Scientist: The target is the mono-oxygenase YdhR from Alphaproteobacteria, and the binder is a 92-residue minibinder.
Target: MILEMVSFERPEGFSDADLLEDARSTVAKWRADPDLIRKHFARAEDGTIAGIYLWPDRAAAERAHDAEWVERFRARTGRTPRFAYFDIFMLIDNTADSVEEFPLD
Starting binder: SEDDEGLSPTGRRLRERMRENGYSEEDQEQVLRALKTGDYKNLSETALAILAYADEFDDDELAEFLREAAGKTFEEFREIQARLFAEARARR

Here is the predicted structure of the unmutated complex.
């Protein structure tokens, strides 16, 4: 189980409303991804923008965010995305009333 | 007044692509309204495909995707996308 954070500076001239419309333009794509478990579209306190993804494995994340995706992202936004990966070893989901553990290694 | 005024950067980009490719004014309006409101109900198959995949495909790839995806289930839609992506990358 992988948490992926993709972070970048706010694209030049984008308001918060512009960020929401851009996010909306991707909703149908992400809903069609059979591997994507969850995605949060977020703004940090310092203004950094992030997509926070829950994937079953690293390969699913890398298929969605390959080198071509990075090139298109830079062309579209003028920003370079940064990637951070976390191996999830425990997940508490109170909405599902569950605690799940995942082997590290 | 109804041209690019009031459109987000994303809305303007998608409008330009749709017009260059000759999509109907009705499909264009559906796409732009969905962006502005977040309401994805009752979209044509064309409008939905544009929203889902316009930034994933160039214009020829999008046209091919729309032709193959017409009337498909969610799972078939995703399989077509994955294949066309792989084919497009192989051509580059």
């Amino acid at each position: 189980m992988i948490l992926e954070m993709v972070s970048f500076e706010r694209p030049e001239g984008f308001s918060d409303a512009d960020l929401l419309e851009d996010a909306r333009s991707t909703v149908a794509k992400w809903r069609a991804d059979p591997d994507l478990i969850r995605k949060h579209f977020a703004r940090a306190e310092d203004g950094t923008i992030a997509g926070i993804y829950l994937w079953p494995d690293r390969a699913a994340a890398e298929r969605a965010h390959d080198a071509e995706w990075v090139e298109r992202f830079r062309a579209r936004t003028g920003r370079t995305p940064r990637f951070a990966y976390f191996d999830i070893f425990m997940l508490i989901d109170n909405t599902a009333d569950s605690v799940e553990e995942f082997p590290l290694d | 007044s109804e041209d690019d005024e009031g459109l987000s950067p994303t809305g303007r980009r998608l409008r330009e692509r749709m017009r260059e490719n000759g999509y109907s004014e009705e499909d264009q309006e559906q796409v732009l309204r969905a962006l502005k409101t977040g309401d994805y109900k009752n979209l044509s198959e064309t409008a939905l495909a544009i929203l889902a995949y316009a930034d994933e495909f160039d214009d020829d790839e999008l046209a091919e995707f729309l032709r193959e995806a017409a009337g498909k289930t969610f799972e078939e839609f995703r399989e077509i996308q994955a294949r066309l992506f792989a084919e497009a990358r192989a051509r580059r």
Everything we say about structure or outcome is a model's computed view of the interface; nothing here is measured at the bench. Take L35M first, in the binder's helix 2. Which direction does predicted binding move?

Colleague: Upward, by a plain margin, so L35M becomes the running best. With Leu35 the model doesn't settle on a pose it trusts. With Met35 it does: the side chain rests against the target's Ser25, and the residue's backbone hydrogen-bonds to Arg24. My inference is that methionine's longer, more flexible side chain suits this surface better.

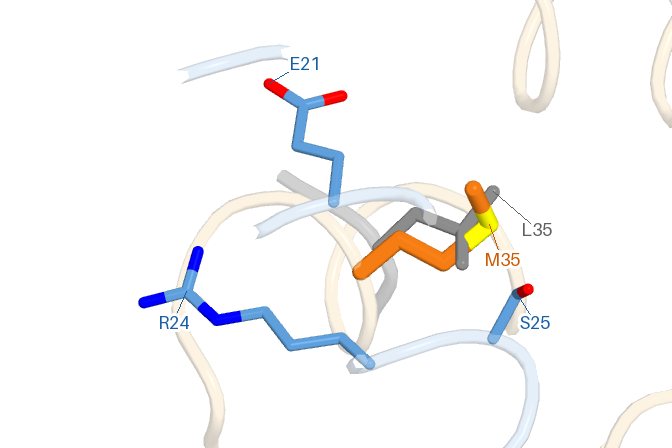
Close-up of L35M, with the old side chain gray, the new one orange and the target's Glu21, Arg24 and Ser25 in blue. Only one of the repeated predictions is pictured each time, with dashes for its possible hydrogen bonds; the text goes by what most predictions agree on, which may be fewer bonds.

Scientist: Next is R89T, in helix 5. Does it help or harm the predicted binding?

Colleague: It harms it, plainly though not drastically, and the running best stays put. Arg89 forms a salt bridge with the target's Glu68. Threonine has no charge to offer in return, and the model loses its confident pose. The lost charge pairing is the likely reason.

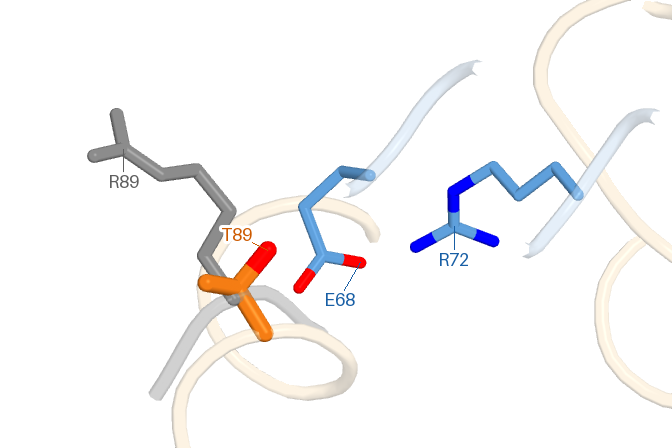
Close-up of R89T, with the target's Glu68 and Arg72 drawn.

Scientist: Staying in helix 5, is the F85I mutant predicted to be worse than the running best?

Colleague: Yes, far worse, so Phe85 stays. Its ring lies against the target's Arg72, while the isoleucine mutant gives no pose worth trusting. Aromatic rings often pair well with arginine, and isoleucine can't offer that, which probably matters here.

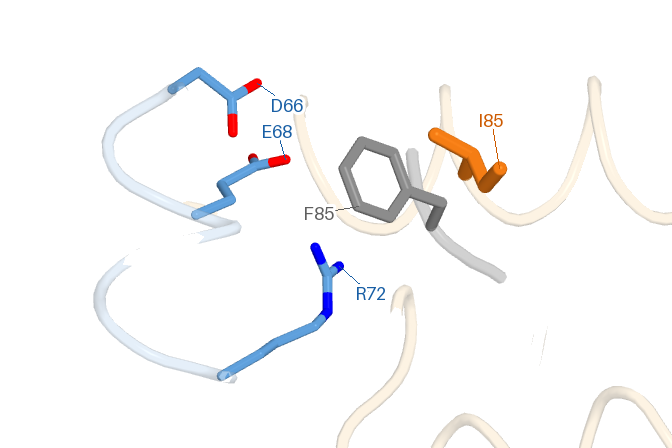
Close-up of F85I, with the target's Asp66, Glu68 and Arg72 drawn.

Scientist: Now three mutations together: P9R+L48Q+E56I, in helix 1, helix 3 and a loop. Which way does predicted binding go?

Colleague: Sharply downward, and none of the three is kept. Before the change, Pro9 packs against the target's Phe14 and Asp18, Leu48 only grazes Ala28, and Glu56 sits on Lys29 while its backbone hydrogen-bonds to Arg72. Afterwards the pose is no longer reliable. Putting a greasy side chain where an acid faces Lys29 looks unhelpful, but the trio can't tell us which mutation does the damage.

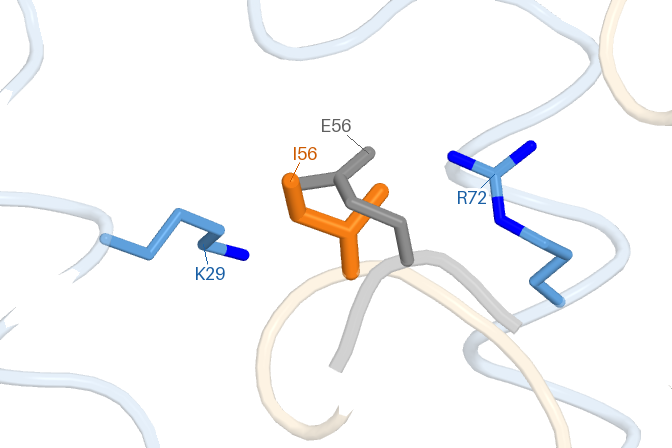
Close-up of E56I laid onto the earlier design's pose, with the target's Lys29 and Arg72 drawn.

Scientist: Another trio, A52R+E56D+R89T. Position 52 is in helix 3, and we've met the other two. Does the set help or harm?

Colleague: It helps, by a large predicted margin, and all three mutations are carried forward. Ala52 hardly reaches Ala28 and Lys29, whereas Arg52 lies along Ala28 and Ala32. Asp56 makes a salt bridge with Lys29 and keeps the backbone hydrogen bond to Arg72. Thr89 now rests on Glu68, without the old salt bridge. Since R89T alone is predicted to be worse, I'd infer that the extra reach at 52, the acid at 56, or both make up for it. Neither has been isolated.

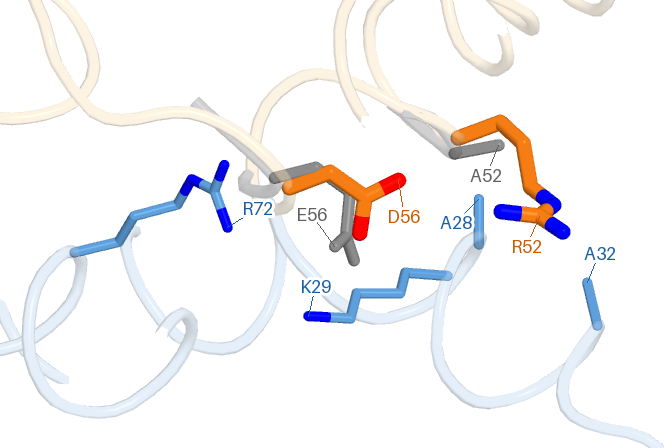
Close-up of E56D and A52R, with the target's Ala28, Lys29, Ala32 and Arg72 drawn.

Scientist: What about F77A in helix 5? Is that mutant worse than the running best?

Colleague: Yes, far worse by prediction, so Phe77 remains. The contacts don't explain it, because neither Phe77 nor Ala77 holds any steady contact with the target. Phe77 may instead support the binder's own fold, where losing a large greasy ring would be costly, but that's only an inference.

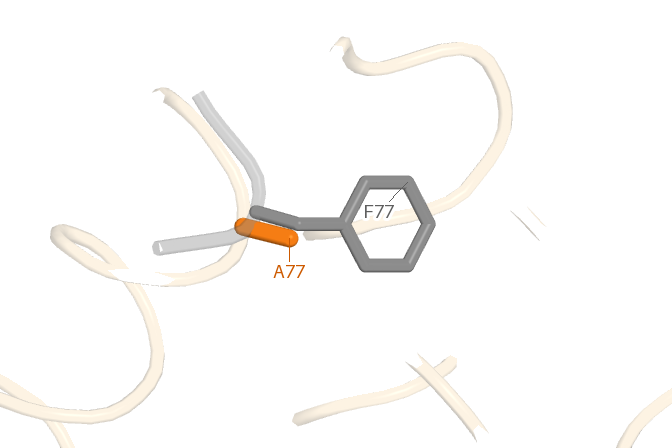
Close-up of F77A, with no target residue near enough to be drawn.

Scientist: And L84I, also in helix 5. Which direction?

Colleague: Upward, plainly, in the prediction, and Ile84 joins the running best. Neither the leucine nor the isoleucine steadily touches the target. The one change at the interface is elsewhere: the binder's Glu61 now packs against Arg72. Perhaps the altered side-chain shape shifts the helix packing slightly, but the contacts don't settle it.

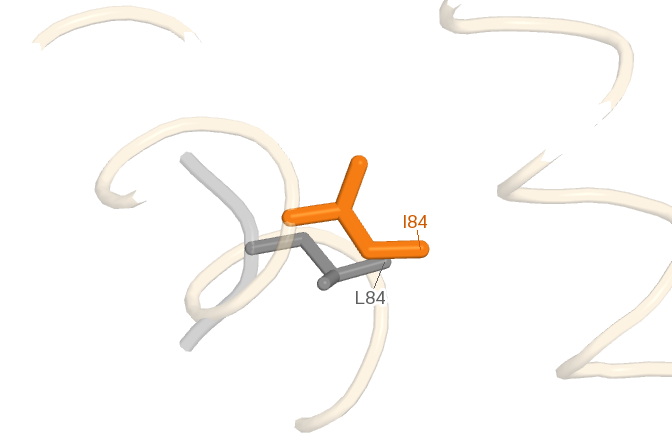
Close-up of L84I, with no target residue near enough to be drawn.

Scientist: Then D60E, in helix 4. Does it help or harm?

Colleague: Neither, really; the two are predicted to be about equal, and Asp60 is kept. Neither side chain has a steady target contact, and both carry the same negative charge, so a flat result is unsurprising.

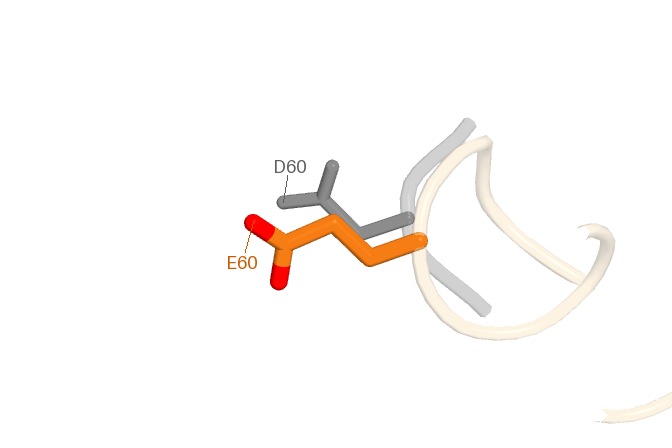
Close-up of D60E, with no target residue near enough to be drawn.

Scientist: Let's move to the loop that holds residues 55 and 58. Is D55Q+D58W worse than the running best?

Colleague: Yes, it's predicted to be far worse, and the pair is dropped. Asp55 packs on Thr26 and Lys29 and makes salt bridges with Lys29 and Arg76. Gln55 keeps the packing but not the salt bridges. Asp58 only skims Arg72 and Ala75, while Trp58 presses on Arg76. Asp56 gains packing on Lys29, yet Arg13 comes away from Arg76, and Met35 and Lys36 from Glu21. The bulky tryptophan may be disturbing its surroundings, though the pair doesn't separate the two mutations.

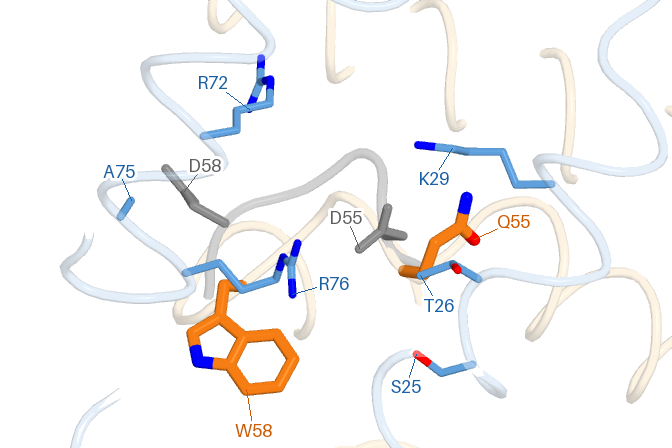
Close-up of D55Q and D58W, with the target's Ser25, Thr26, Lys29, Arg72, Ala75 and Arg76 drawn.

Scientist: G38K+L51E+T89Y spreads over a loop, helix 3 and helix 5. Which way does that move predicted binding?

Colleague: Downward, by a wide margin, so the running best is unchanged. Gly38 merely brushes Arg24, Leu51 packs on Ser25, and Thr89 rests on Glu68 and hydrogen-bonds to Arg72. None of this survives in a pose the model trusts. A charged glutamate replacing greasy Leu51 is a plausible culprit, but the blame can't be assigned from three mutations at once.

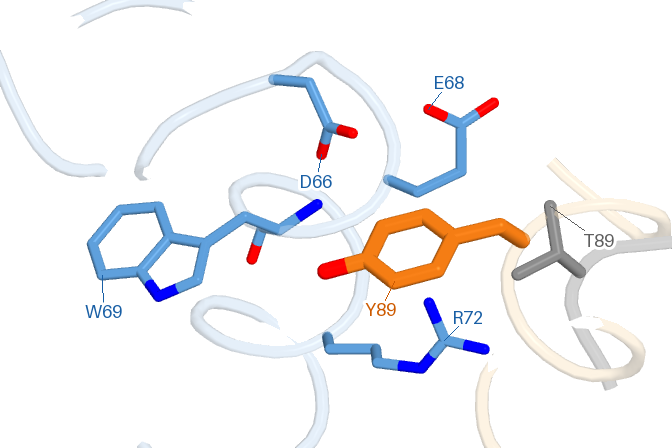
Close-up of T89Y laid onto the earlier design's pose, with the target's Asp66, Glu68, Trp69 and Arg72 drawn.

Scientist: A54G is a single mutation in helix 3. Help or harm?

Colleague: Help, plainly, as predicted, and Gly54 is carried forward. The contacts don't say why. Position 54 has no steady target contact with either residue. Elsewhere, Asp56 gains a hydrogen bond to Trp69, but Asp55 loses its salt bridge with Arg76, and Phe85 and Thr89 lose their hydrogen bonds to Arg72. On that tally I'd have expected no gain.

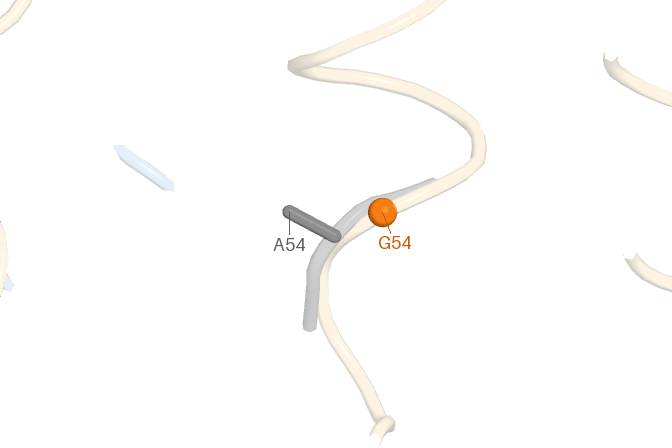
Close-up of A54G, with no target residue near enough to be drawn.

Scientist: Now S8Y+Y40E+D56Y, all in loops. Is that mutant worse than the running best?

Colleague: Yes, far worse in the prediction, and all three are rejected. Ser8 packs on Asp18 and Glu21 and hydrogen-bonds to Glu21. Tyr40 lies against Arg24 and Val27. Asp56 pairs with Lys29 and hydrogen-bonds to Trp69. With the mutations, no dependable pose remains. Losing the negative charge opposite Lys29 probably contributes, but the other two changes are tangled up with it.

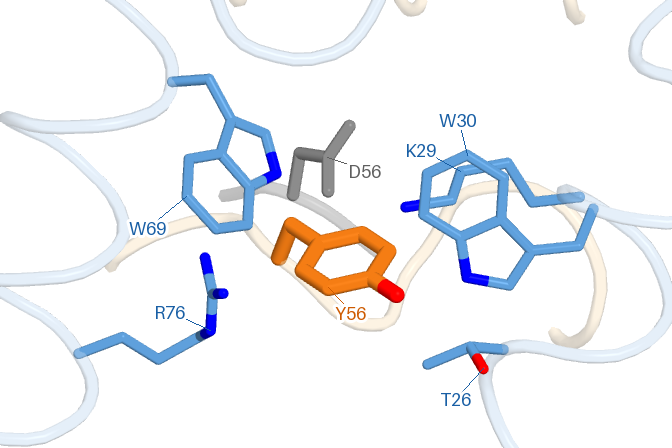
Close-up of D56Y laid onto the earlier design's pose, with the target's Thr26, Lys29, Trp30, Trp69 and Arg76 drawn.

Scientist: M35Y+D55L revisits two positions. Which direction?

Colleague: Strongly downward, by prediction, so Met35 and Asp55 stay. Met35 packs on Glu21 and Ser25, with its backbone hydrogen-bonded to Arg24. Asp55 packs on Thr26 and Lys29 and forms a salt bridge with Lys29. The double mutant has no trustworthy pose. Tyrosine is bulkier and stiffer than methionine and may fit poorly, but this pair alone can't show which mutation is at fault.

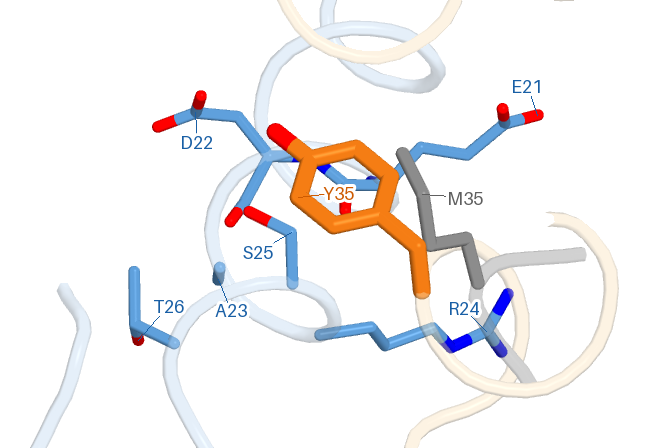
Close-up of M35Y laid onto the earlier design's pose, with the target's Glu21, Asp22, Ala23, Arg24, Ser25 and Thr26 drawn.

Scientist: L51N tests position 51 by itself. Does it help or harm?

Colleague: It harms predicted binding badly, and Leu51 is retained. Leucine packs on Ser25; with asparagine, the model can't place the binder confidently. Here the effect is isolated: swapping a greasy side chain for a polar one is likely what this spot doesn't tolerate.

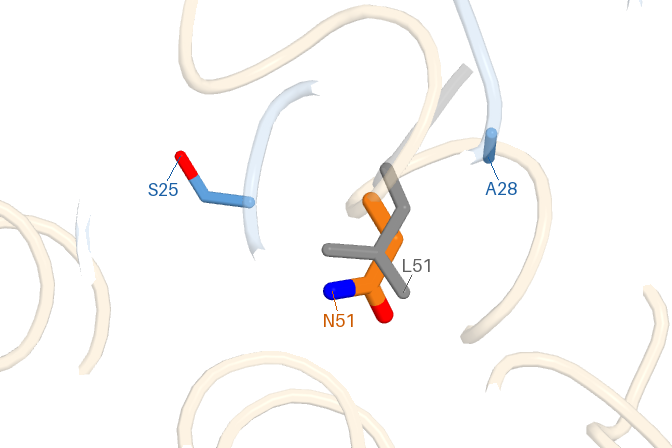
Close-up of L51N laid onto the earlier design's pose, with the target's Ser25 and Ala28 drawn.

Scientist: In helix 2, is the A34Q mutant worse than the running best?

Colleague: Yes, far worse as predicted, so Ala34 stays, even though the mutant gains contacts. Ala34 scarcely meets Arg24, while Gln34's side chain hydrogen-bonds to Arg24's backbone. Asp55 also regains a salt bridge with Arg76, and Asp56 a backbone hydrogen bond to Arg72. Against that, Tyr40 no longer packs on Arg24, and Asp56 loses Trp69. The larger side chain may be crowding its neighbors; a new hydrogen bond doesn't guarantee a gain.

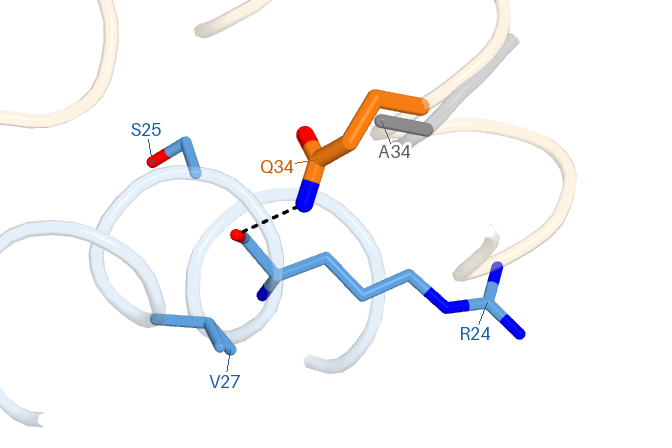
Close-up of A34Q, with the target's Arg24, Ser25 and Val27 drawn.

Scientist: D58Y puts an aromatic at 58 without any other mutation. Which way?

Colleague: Downward, again by a large predicted margin, and Asp58 is kept. Aspartate just grazes Ala75, and Tyr58 does pack on it, but Glu61 loses its packing on Arg72. A bulky ring seems ill suited here, which also fits the result for the pair containing D58W.

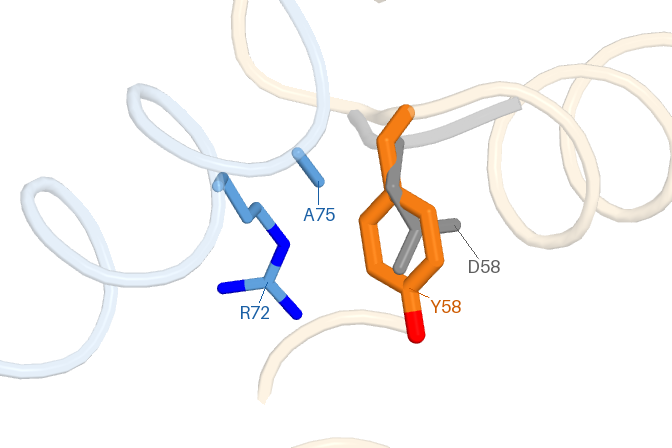
Close-up of D58Y, with the target's Arg72 and Ala75 drawn.

Scientist: Consider D55I+R92D, in a loop and at the C-terminal end. Help or harm?

Colleague: Help, plainly, in the prediction, and both are carried forward. Asp55's salt bridge with Lys29 goes, but Ile55 packs on Ser25, Thr26 and Lys29. Arg92 barely reaches Glu68 and Glu71, and Asp92 puts a like charge near them, which looks unfavorable. Asp56 gains packing on Lys29 but loses its hydrogen bond to Trp69, while Thr89's backbone now bonds to Glu68. The greasy packing at 55 is the likelier benefit, though the two aren't separated.

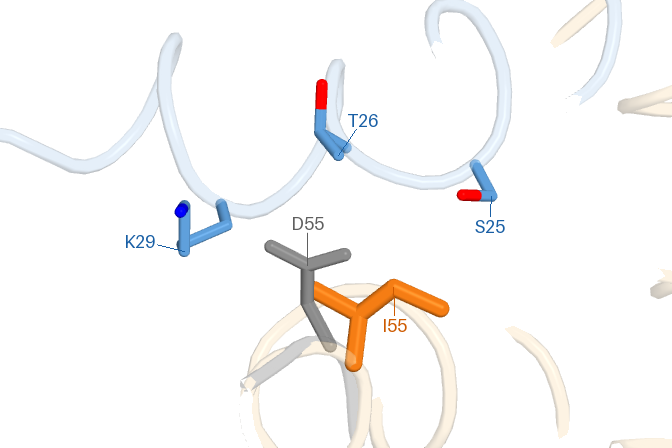
Close-up of D55I, with the target's Ser25, Thr26 and Lys29 drawn.

Scientist: And R13M+D56N, in helix 1 and the loop. Is it worse than the running best?

Colleague: Yes, far worse by prediction, so neither is adopted. Arg13 packs on Arg76 despite the like charges. Asp56 packs on Lys29, forms a salt bridge with it, and hydrogen-bonds through its backbone to Arg76. The mutant leaves no reliable pose. Asparagine is close to aspartate in size but lacks its charge, so the lost pairing with Lys29 may matter, with R13M as a confounder.

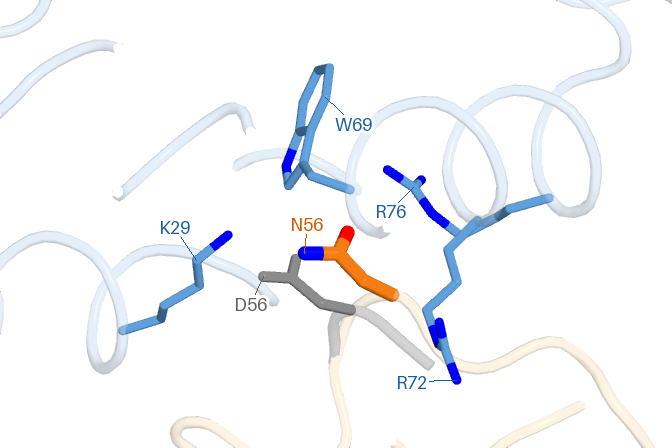
Close-up of D56N, with the target's Lys29, Trp69, Arg72 and Arg76 drawn.

Scientist: So which design ends up best overall?

Colleague: The one carrying L35M, A52R, E56D, R89T, L84I, A54G, D55I and R92D. It's predicted to be far better than the start, with a confident interface.
Final binder: SEDDEGLSPTGRRLRERMRENGYSEEDQEQVLRAMKTGDYKNLSETALAILRYGIDFDDDELAEFLREAAGKTFEEFREIQARIFAEATARD

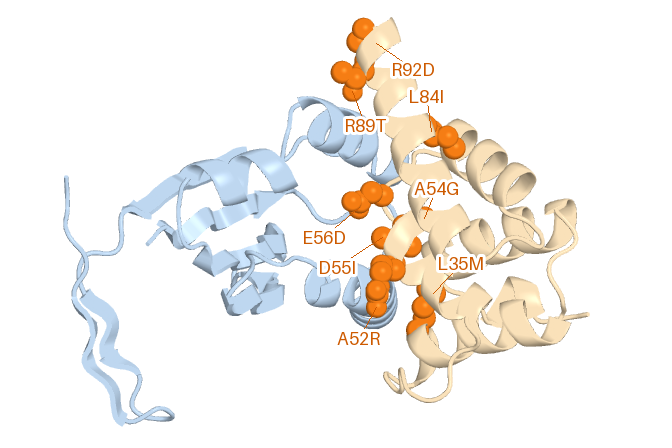
The whole final complex, with the target pale blue, the binder pale orange and the side chains that differ from the start shown as orange spheres.

Scientist: What does this target want from a binder, then?

Colleague: The predictions favor greasy side chains at a few key positions: leucine at 51 on Ser25, the flexible methionine at 35 beside Glu21 and Ser25, and an aromatic at 85 against Arg72. At 56 they favor an acid facing Lys29; every set that removes it fares far worse, though always alongside other mutations. Position 55 seems more forgiving, since isoleucine appears in a better pair even without the salt bridge. Arg52, lying along Ala28 and Ala32, is promising but never tested alone.

What they advise against is bulk at 34 and 58, polar or charged groups at 51, and trimming Phe77, which matters without touching the target. Position 89 depends on context: threonine is worse alone but sits within a much better trio. And counting contacts isn't enough, because some mutants gain them and are still predicted to bind far worse.